Student: How does the starting design sit on its target, a restriction endonuclease from an unclassified Streptomyces, or possibly one domain of it?

The target reads: MAHRTAPAPTAAEHPRTELPDLETMRVSVRHALVEGPQAEELMTLAETLRGHMRVLMPEVSELAARQPRNAMAAVGARAAIQEADRKLRVGDGGTQALRLALVQRLARCVDSLCRHYENLGGQA

The starting antibody Fv reads: VH: EVKLVESGGGLVQPGGSLRLSCATSGFTFSDYNMAWVRQPPGKALEWLAFINKSEPVTTTDYSASVKGRFTISRDNSQSILYLQMNTLRAEDSATYYCARTSNSSRLLYYWGQGTLVTVSA VL: QVLMTQTPLSLPVSLGDQASISCRSSQSSLPIILALLLEWYLQKPGQSPKLLIYKASNRYSGVPDRFSGSGSGTDFTLKISRVEAEDLGVYYCFQSLQVPDTFGGGTKLEIK

Backbone model:
Amino acid sequence: MAHRTAPAPTAAEHPRTELPDLETMRVSVRHALVEGPQAEELMTLAETLRGHMRVLMPEVSELAARQPRNAMAAVGARAAIQEADRKLRVGDGGTQALRLALVQRLARCVDSLCRHYENLGGQA
Amino acid sequence: EVKLVESGGGLVQPGGSLRLSCATSGFTFSDYNMAWVRQPPGKALEWLAFINKSEPVTTTDYSASVKGRFTISRDNSQSILYLQMNTLRAEDSATYYCARTSNSSRLLYYWGQGTLVTVSA
Amino acid sequence: QVLMTQTPLSLPVSLGDQASISCRSSQSSLPIILALLLEWYLQKPGQSPKLLIYKASNRYSGVPDRFSGSGSGTDFTLKISRVEAEDLGVYYCFQSLQVPDTFGGGTKLEIK
């Protein structure tokens, strides 16, 4: 594509607090995948990660919709959203091991959504 | 200017139903998550419900006090948020606020002026 | 459900005083994430609530620097360095770490 007219300047029209809080989301992901959550934390951490997904999925979807339909970035982002949606429908496991596995899967979804958000040009 | 206006409050008997509306203007409604919060007279704020912006997947959360009785919903074409309240109880008497959240930390940045619901025999 | 306990329930002050309001979470796990999802709101008399502080310590746009938030673990504090008449009202802490989101019971800042 030849250099096209730049889109209308993006002035910050809203306070920073109206942008997705990737810092908090990544702290939650690190705790789930790197630091290792304790058993008592699993249900709460799962709910926190689900909250991050609910906030971030629409943002990624909106950015993906600005791309050509078949762009690789848009296809990948929609796949990540579908995976996140499936994981939101999964209930907590009956055992500690199943709850840990769920937390780890939710964290991977959040991490993926964060990466897609940034790759599509999202501000945070 | 961002504006949120609740309506639909009033006097209702226990076991009754009401639907609250929150008419919005001054922003692109479909771009924002929304919430309902209530405050009984002279008491603390109580978070009730959250709904994300509808695309691609609509999700909702509820407090335990209203789950199963209240339903949050939105009409993006009319820029209106709703709260359907069924099986009303005396303890549901409160001022009901709608709030626009941000996309970070479920912040309750803009609040309406509230609509009063009174549940009494 | 996470219970947020605020103290004191009522805080009488003179204008110009420092004020300190406490909020304690019943949820002891995930203290670092809780701080990132902890806010303070002010409801002035006859008005709807307004956001003051997010992520435990960040002032929202337009909030004077006499307001400061802090906290670690389960204990969070909102301080007002020099109380002004416009600061009067009820202060609420709020957590969104775990559904249901919950407010504290409120602290009424009022003139002696």

Tutor: All structures and outcomes here are model predictions, untested by experiment. Numbering is sequential along each chain; binder residues carry HC or LC, and the rest are the target's. LC CDR-L1 lays hydrophobic side chains across the helices bearing T24 to H31 and E41 to L45. HC CDR-H3 meets T17 to D21, while CDR-H2 reaches R54 to E62 and D85. Salt bridges include HC R100 with E18, HC K53 with E59, and LC K55 with D21 and E23.

Student: What does LC L36I do?

Tutor: It is predicted to weaken binding sharply. The parent's CDR-L1 leucine rests against T24 and V27, and the mutant has no reliable placement. Isoleucine is just as hydrophobic but branches nearer the backbone, so shape probably matters.

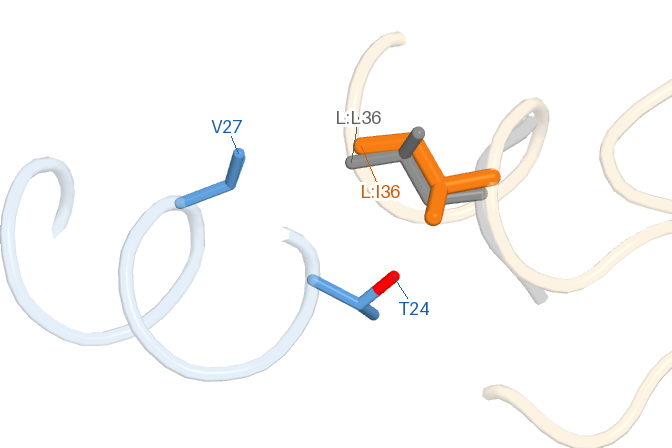
LC L36I beside T24 and V27, with the old side chain gray, the new one orange and target residues blue. Throughout, dashed lines are the polar contacts of just the one model drawn; only those that persist from model to model count as bonds in the text.

Student: And HC D31E/T59I with LC L97G?

Tutor: Computed binding goes far down. In the parent, HC D31 lies near the like-charged E62, HC T59 touches R54, and LC L97, in CDR-L3, leans on T44 and T48. The swaps keep the negative charge, remove a hydroxyl and delete the leucine side chain, respectively. The resulting pose is uncertain, and no single swap can be blamed.

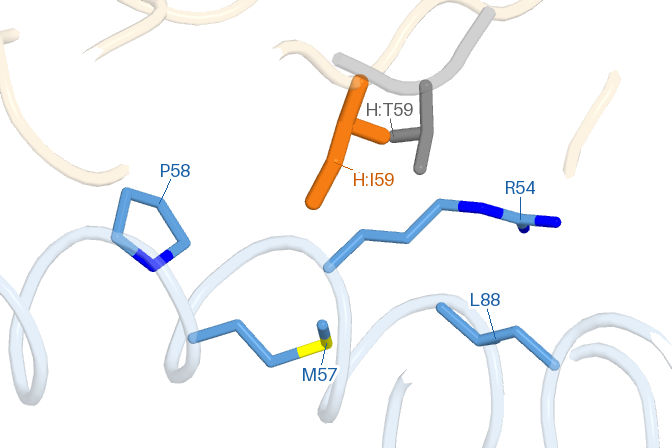
HC T59I with target R54, M57, P58 and L88.

Student: How about LC L36V?

Tutor: The modelled interaction gets much weaker, again without a dependable pose. Valine is shorter than leucine and shares isoleucine's early branch, suggesting that T24 and V27 suit leucine's forked tip.

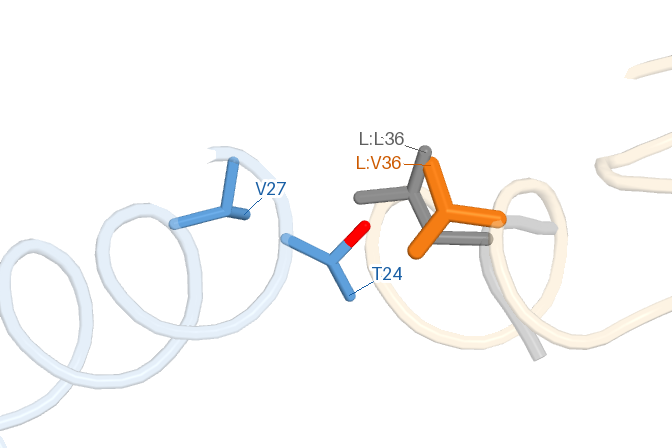
LC L36V beside target T24 and V27.

Student: What happens with HC S104K?

Tutor: Computed binding is about unchanged. This CDR-H3 serine hydrogen-bonds to the backbone of T17 and L19 and touches P20 and D21. Lysine instead lies along E18, L19, P20 and E59 without a salt bridge, while HC N103 loses its hydrogen bond to E59. Gains and losses may cancel, and the parent stays.

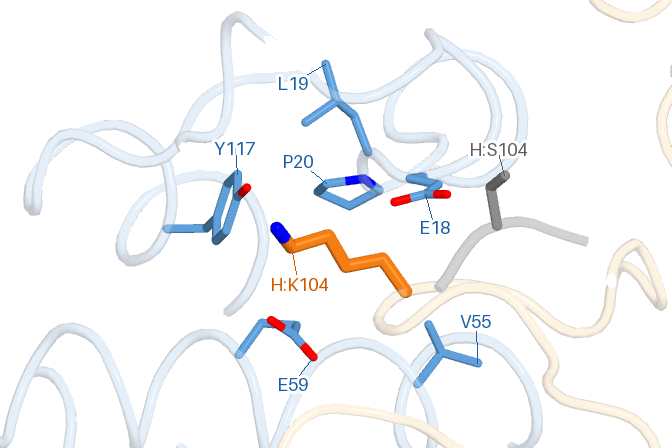
HC S104K near target E18, L19, P20 and E59, with the old binder laid onto the new pose.

Student: What about LC L97N?

Tutor: This is predicted to weaken binding greatly, leaving the pose unresolved. Leucine covers T44 and T48, and its backbone hydrogen-bonds to T48. Asparagine could keep that bond, so the likelier loss is nonpolar contact with the threonines.

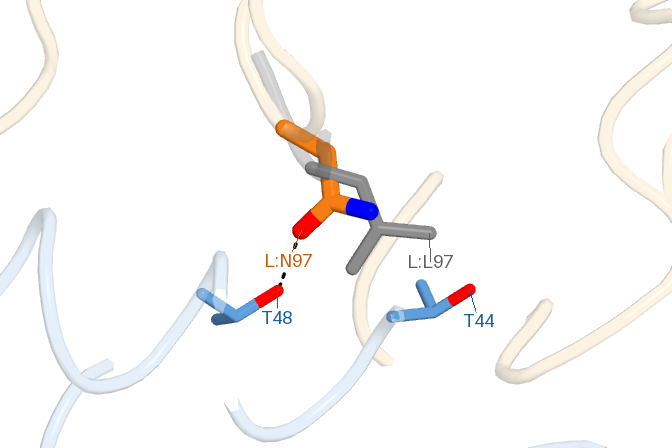
LC L97N beside target T44 and T48.

Student: And LC L30G?

Tutor: Computed binding goes down steeply, and no trustworthy pose emerges. This CDR-L1 leucine spans two helices, touching H31, E41, T44 and L45. Glycine offers no side chain to bridge them and may also loosen the loop.

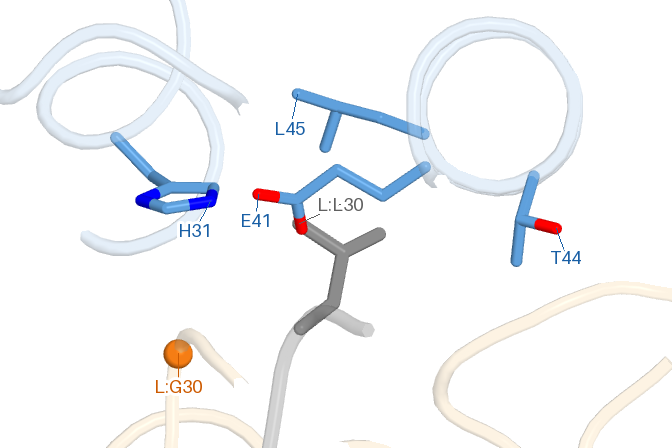
LC L30G with target H31, E41, T44 and L45.

Student: What does LC L30Y give?

Tutor: The modelled interaction gets far weaker, with the placement again in doubt. Tyrosine's rigid ring may not fit where leucine nestles between H31 and L45. Taken with glycine, this suggests a space for a medium-sized side chain.

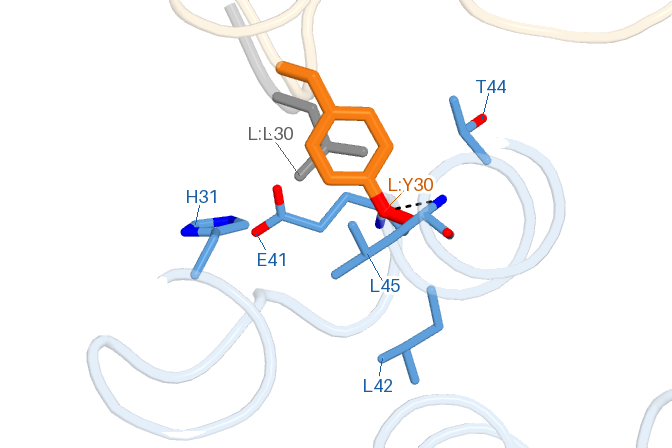
LC L30Y with target H31, E41, L42, T44 and L45.

Student: How does LC I33W fare?

Tutor: It is predicted to weaken binding severely. Isoleucine, also in CDR-L1, sits against S28, whereas the mutant finds no convincing pose. The indole may be too bulky to lie against that helix.

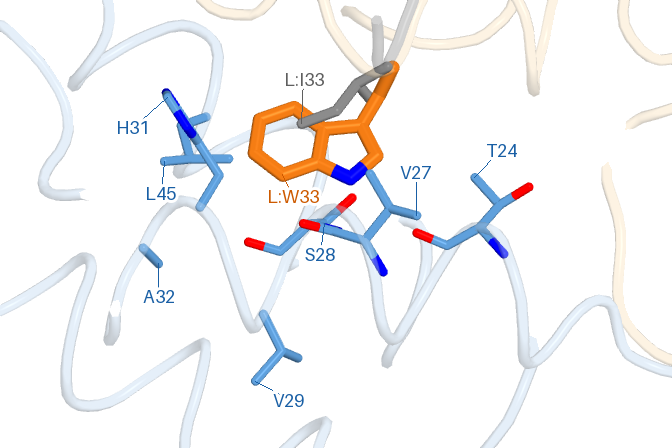
LC I33W near target V27, S28 and H31, with the mutant laid onto the parent's pose.

Student: What about HC N33F/V57I/S102T?

Tutor: Computed binding goes up, and this becomes the parent. In CDR-H1, HC N33 only grazes V55, but phenylalanine covers V55 and P58, a plausible hydrophobic gain. HC I57, in CDR-H2, keeps valine's contact with D85 but loses M57. HC T102, in CDR-H3, retains serine's hydrogen bond to the T17 backbone and its contact with E18. Elsewhere, HC P56 gains P58 and HC N103 lets go of E59. The credit cannot be divided among the swaps.

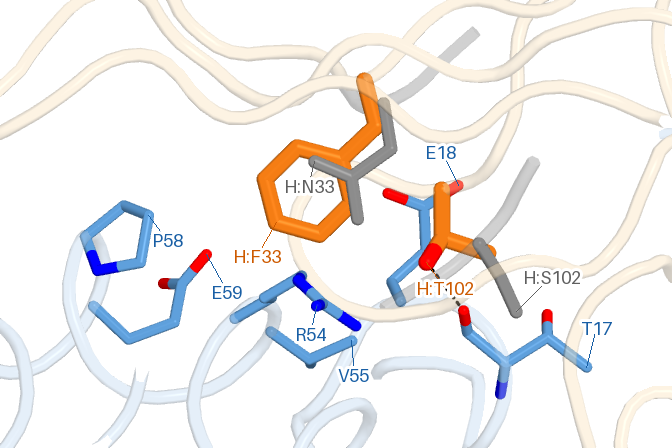
HC S102T and N33F with target T17, E18, V55 and P58.

Student: And HC S105A with LC L37H/L97F?

Tutor: The modelled interaction gets much weaker, and the binder shifts. HC A105 loses serine's faint touch on V55. LC H37 only brushes T24, where leucine sits snugly. LC F97 keeps T44 but loses T48, backbone hydrogen bond included. The hydrogen bonds from HC T102 to T17 and LC Q27 to T44 also go. Replacing the leucines may disturb the fit, though no swap is isolated.

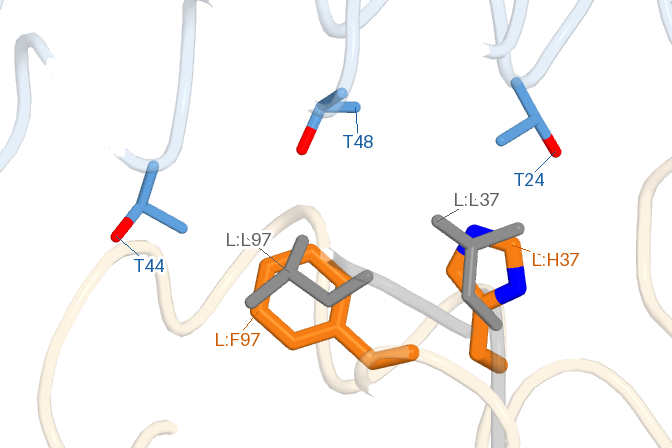
LC L97F and L37H with target T24, T44 and T48.

Student: What does LC I33L do?

Tutor: It is predicted to strengthen binding, so it is carried forward. Isoleucine touches only S28; leucine reaches V27 too, and the pose shifts. Moving the branch outward seems to improve hydrophobic contact without adding bulk.

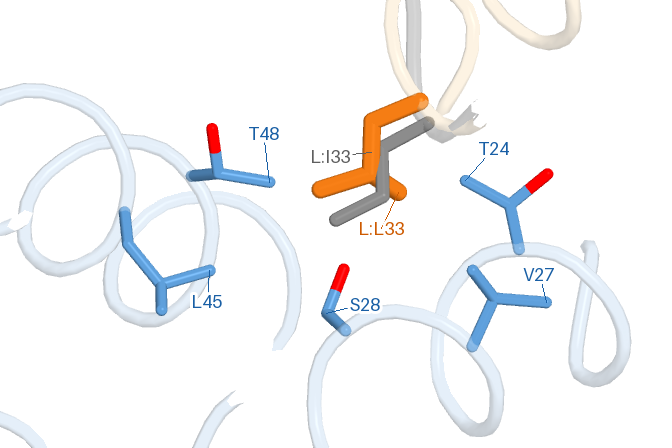
LC I33L with target T24, V27, S28, L45 and T48.

Student: And LC L33F?

Tutor: Computed binding goes down sharply, with no credible pose in place of leucine's fit against V27 and S28. As with tryptophan, an aromatic ring appears too large or too flat here.

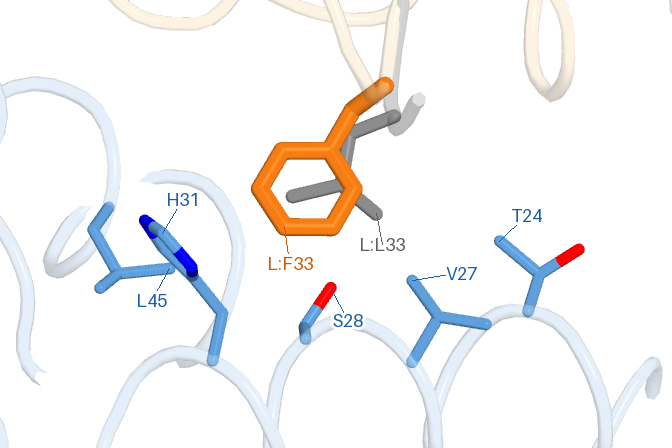
LC L33F with target T24, V27, S28, H31 and L45.

Student: How about HC T102A with LC L33I/R59L?

Tutor: The modelled interaction gets weaker. HC A102 loses threonine's contact with E18 and merely skims T17 and L19, although HC S104 gains contact with P20 and D21. LC I33 gives up V27. LC position 59 makes no lasting target contact with either side chain. The return to isoleucine probably contributes, given the earlier single swap, but the others may too.

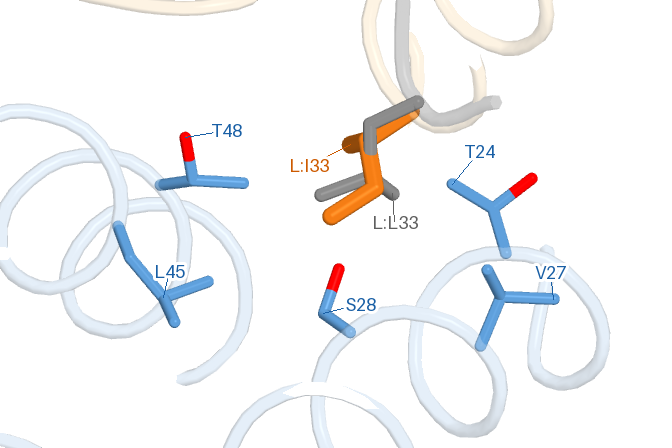
LC L33I with target T24, V27, S28, L45 and T48.

Student: What happens with HC I57W?

Tutor: Computed binding goes up, making this the new parent. Isoleucine, in this parent, touches M57 and D85. Tryptophan spreads over M57, P58 and I81 and hydrogen-bonds to D85. A broad nonpolar ring carrying an NH donor seems well matched to a hydrophobic patch edged by an acid.

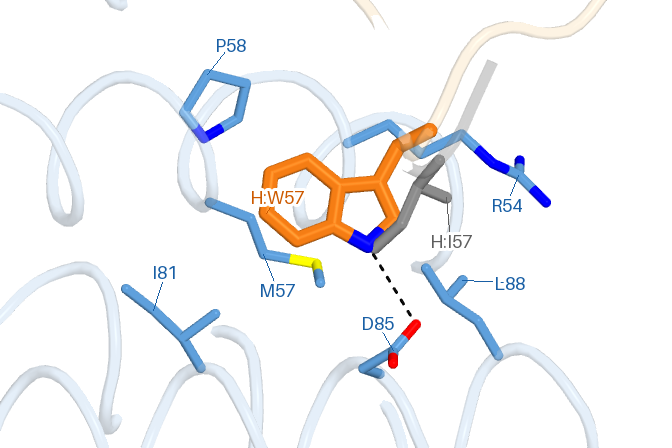
HC I57W with target M57, P58, I81 and D85.

Student: And HC T58L?

Tutor: Predicted binding holds about level, so the parent stays. Neither side chain at this CDR-H2 position engages the target consistently. Farther away, LC L30 picks up L45, with no evident benefit.

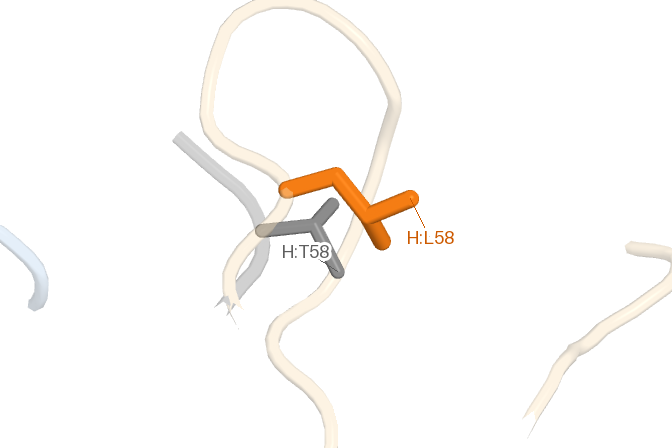
HC T58L, with no target residue close enough to be drawn.

Student: Which design is best overall?

Tutor: The one carrying HC N33F/V57W/S102T and LC I33L. Its modelled interaction is far stronger than at the start, and its interface is predicted with confidence.

Its sequence is: VH: EVKLVESGGGLVQPGGSLRLSCATSGFTFSDYFMAWVRQPPGKALEWLAFINKSEPWTTTDYSASVKGRFTISRDNSQSILYLQMNTLRAEDSATYYCARTTNSSRLLYYWGQGTLVTVSA VL: QVLMTQTPLSLPVSLGDQASISCRSSQSSLPILLALLLEWYLQKPGQSPKLLIYKASNRYSGVPDRFSGSGSGTDFTLKISRVEAEDLGVYYCFQSLQVPDTFGGGTKLEIK

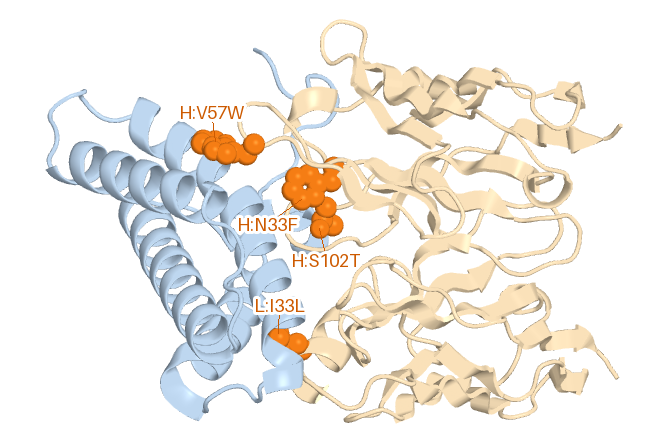
The final complex, with the target pale blue, the binder pale orange and the side chains that differ from the start as orange spheres.

Student: So what does this target want from a binder?

Tutor: The predictions favor leucines at LC 30, 33, 36 and 97, against T24, V27, S28, E41 and T44. They favor tryptophan at HC 57, covering M57, P58 and I81 while bonding to D85. HC F33 against V55, HC T102 against T17 and LC L37 against T24 belong to the best design, though their separate worth is unknown. So do the untested salt bridges from HC R100, HC K53 and LC K55 to the target's acids.

The predictions argue against aromatics at LC 30 and 33, glycine at LC 30, early-branching side chains at LC 36 and asparagine at LC 97. Extra bulk looks useful over the patch around M57, while the helices facing the LC seem to call for leucine's particular shape.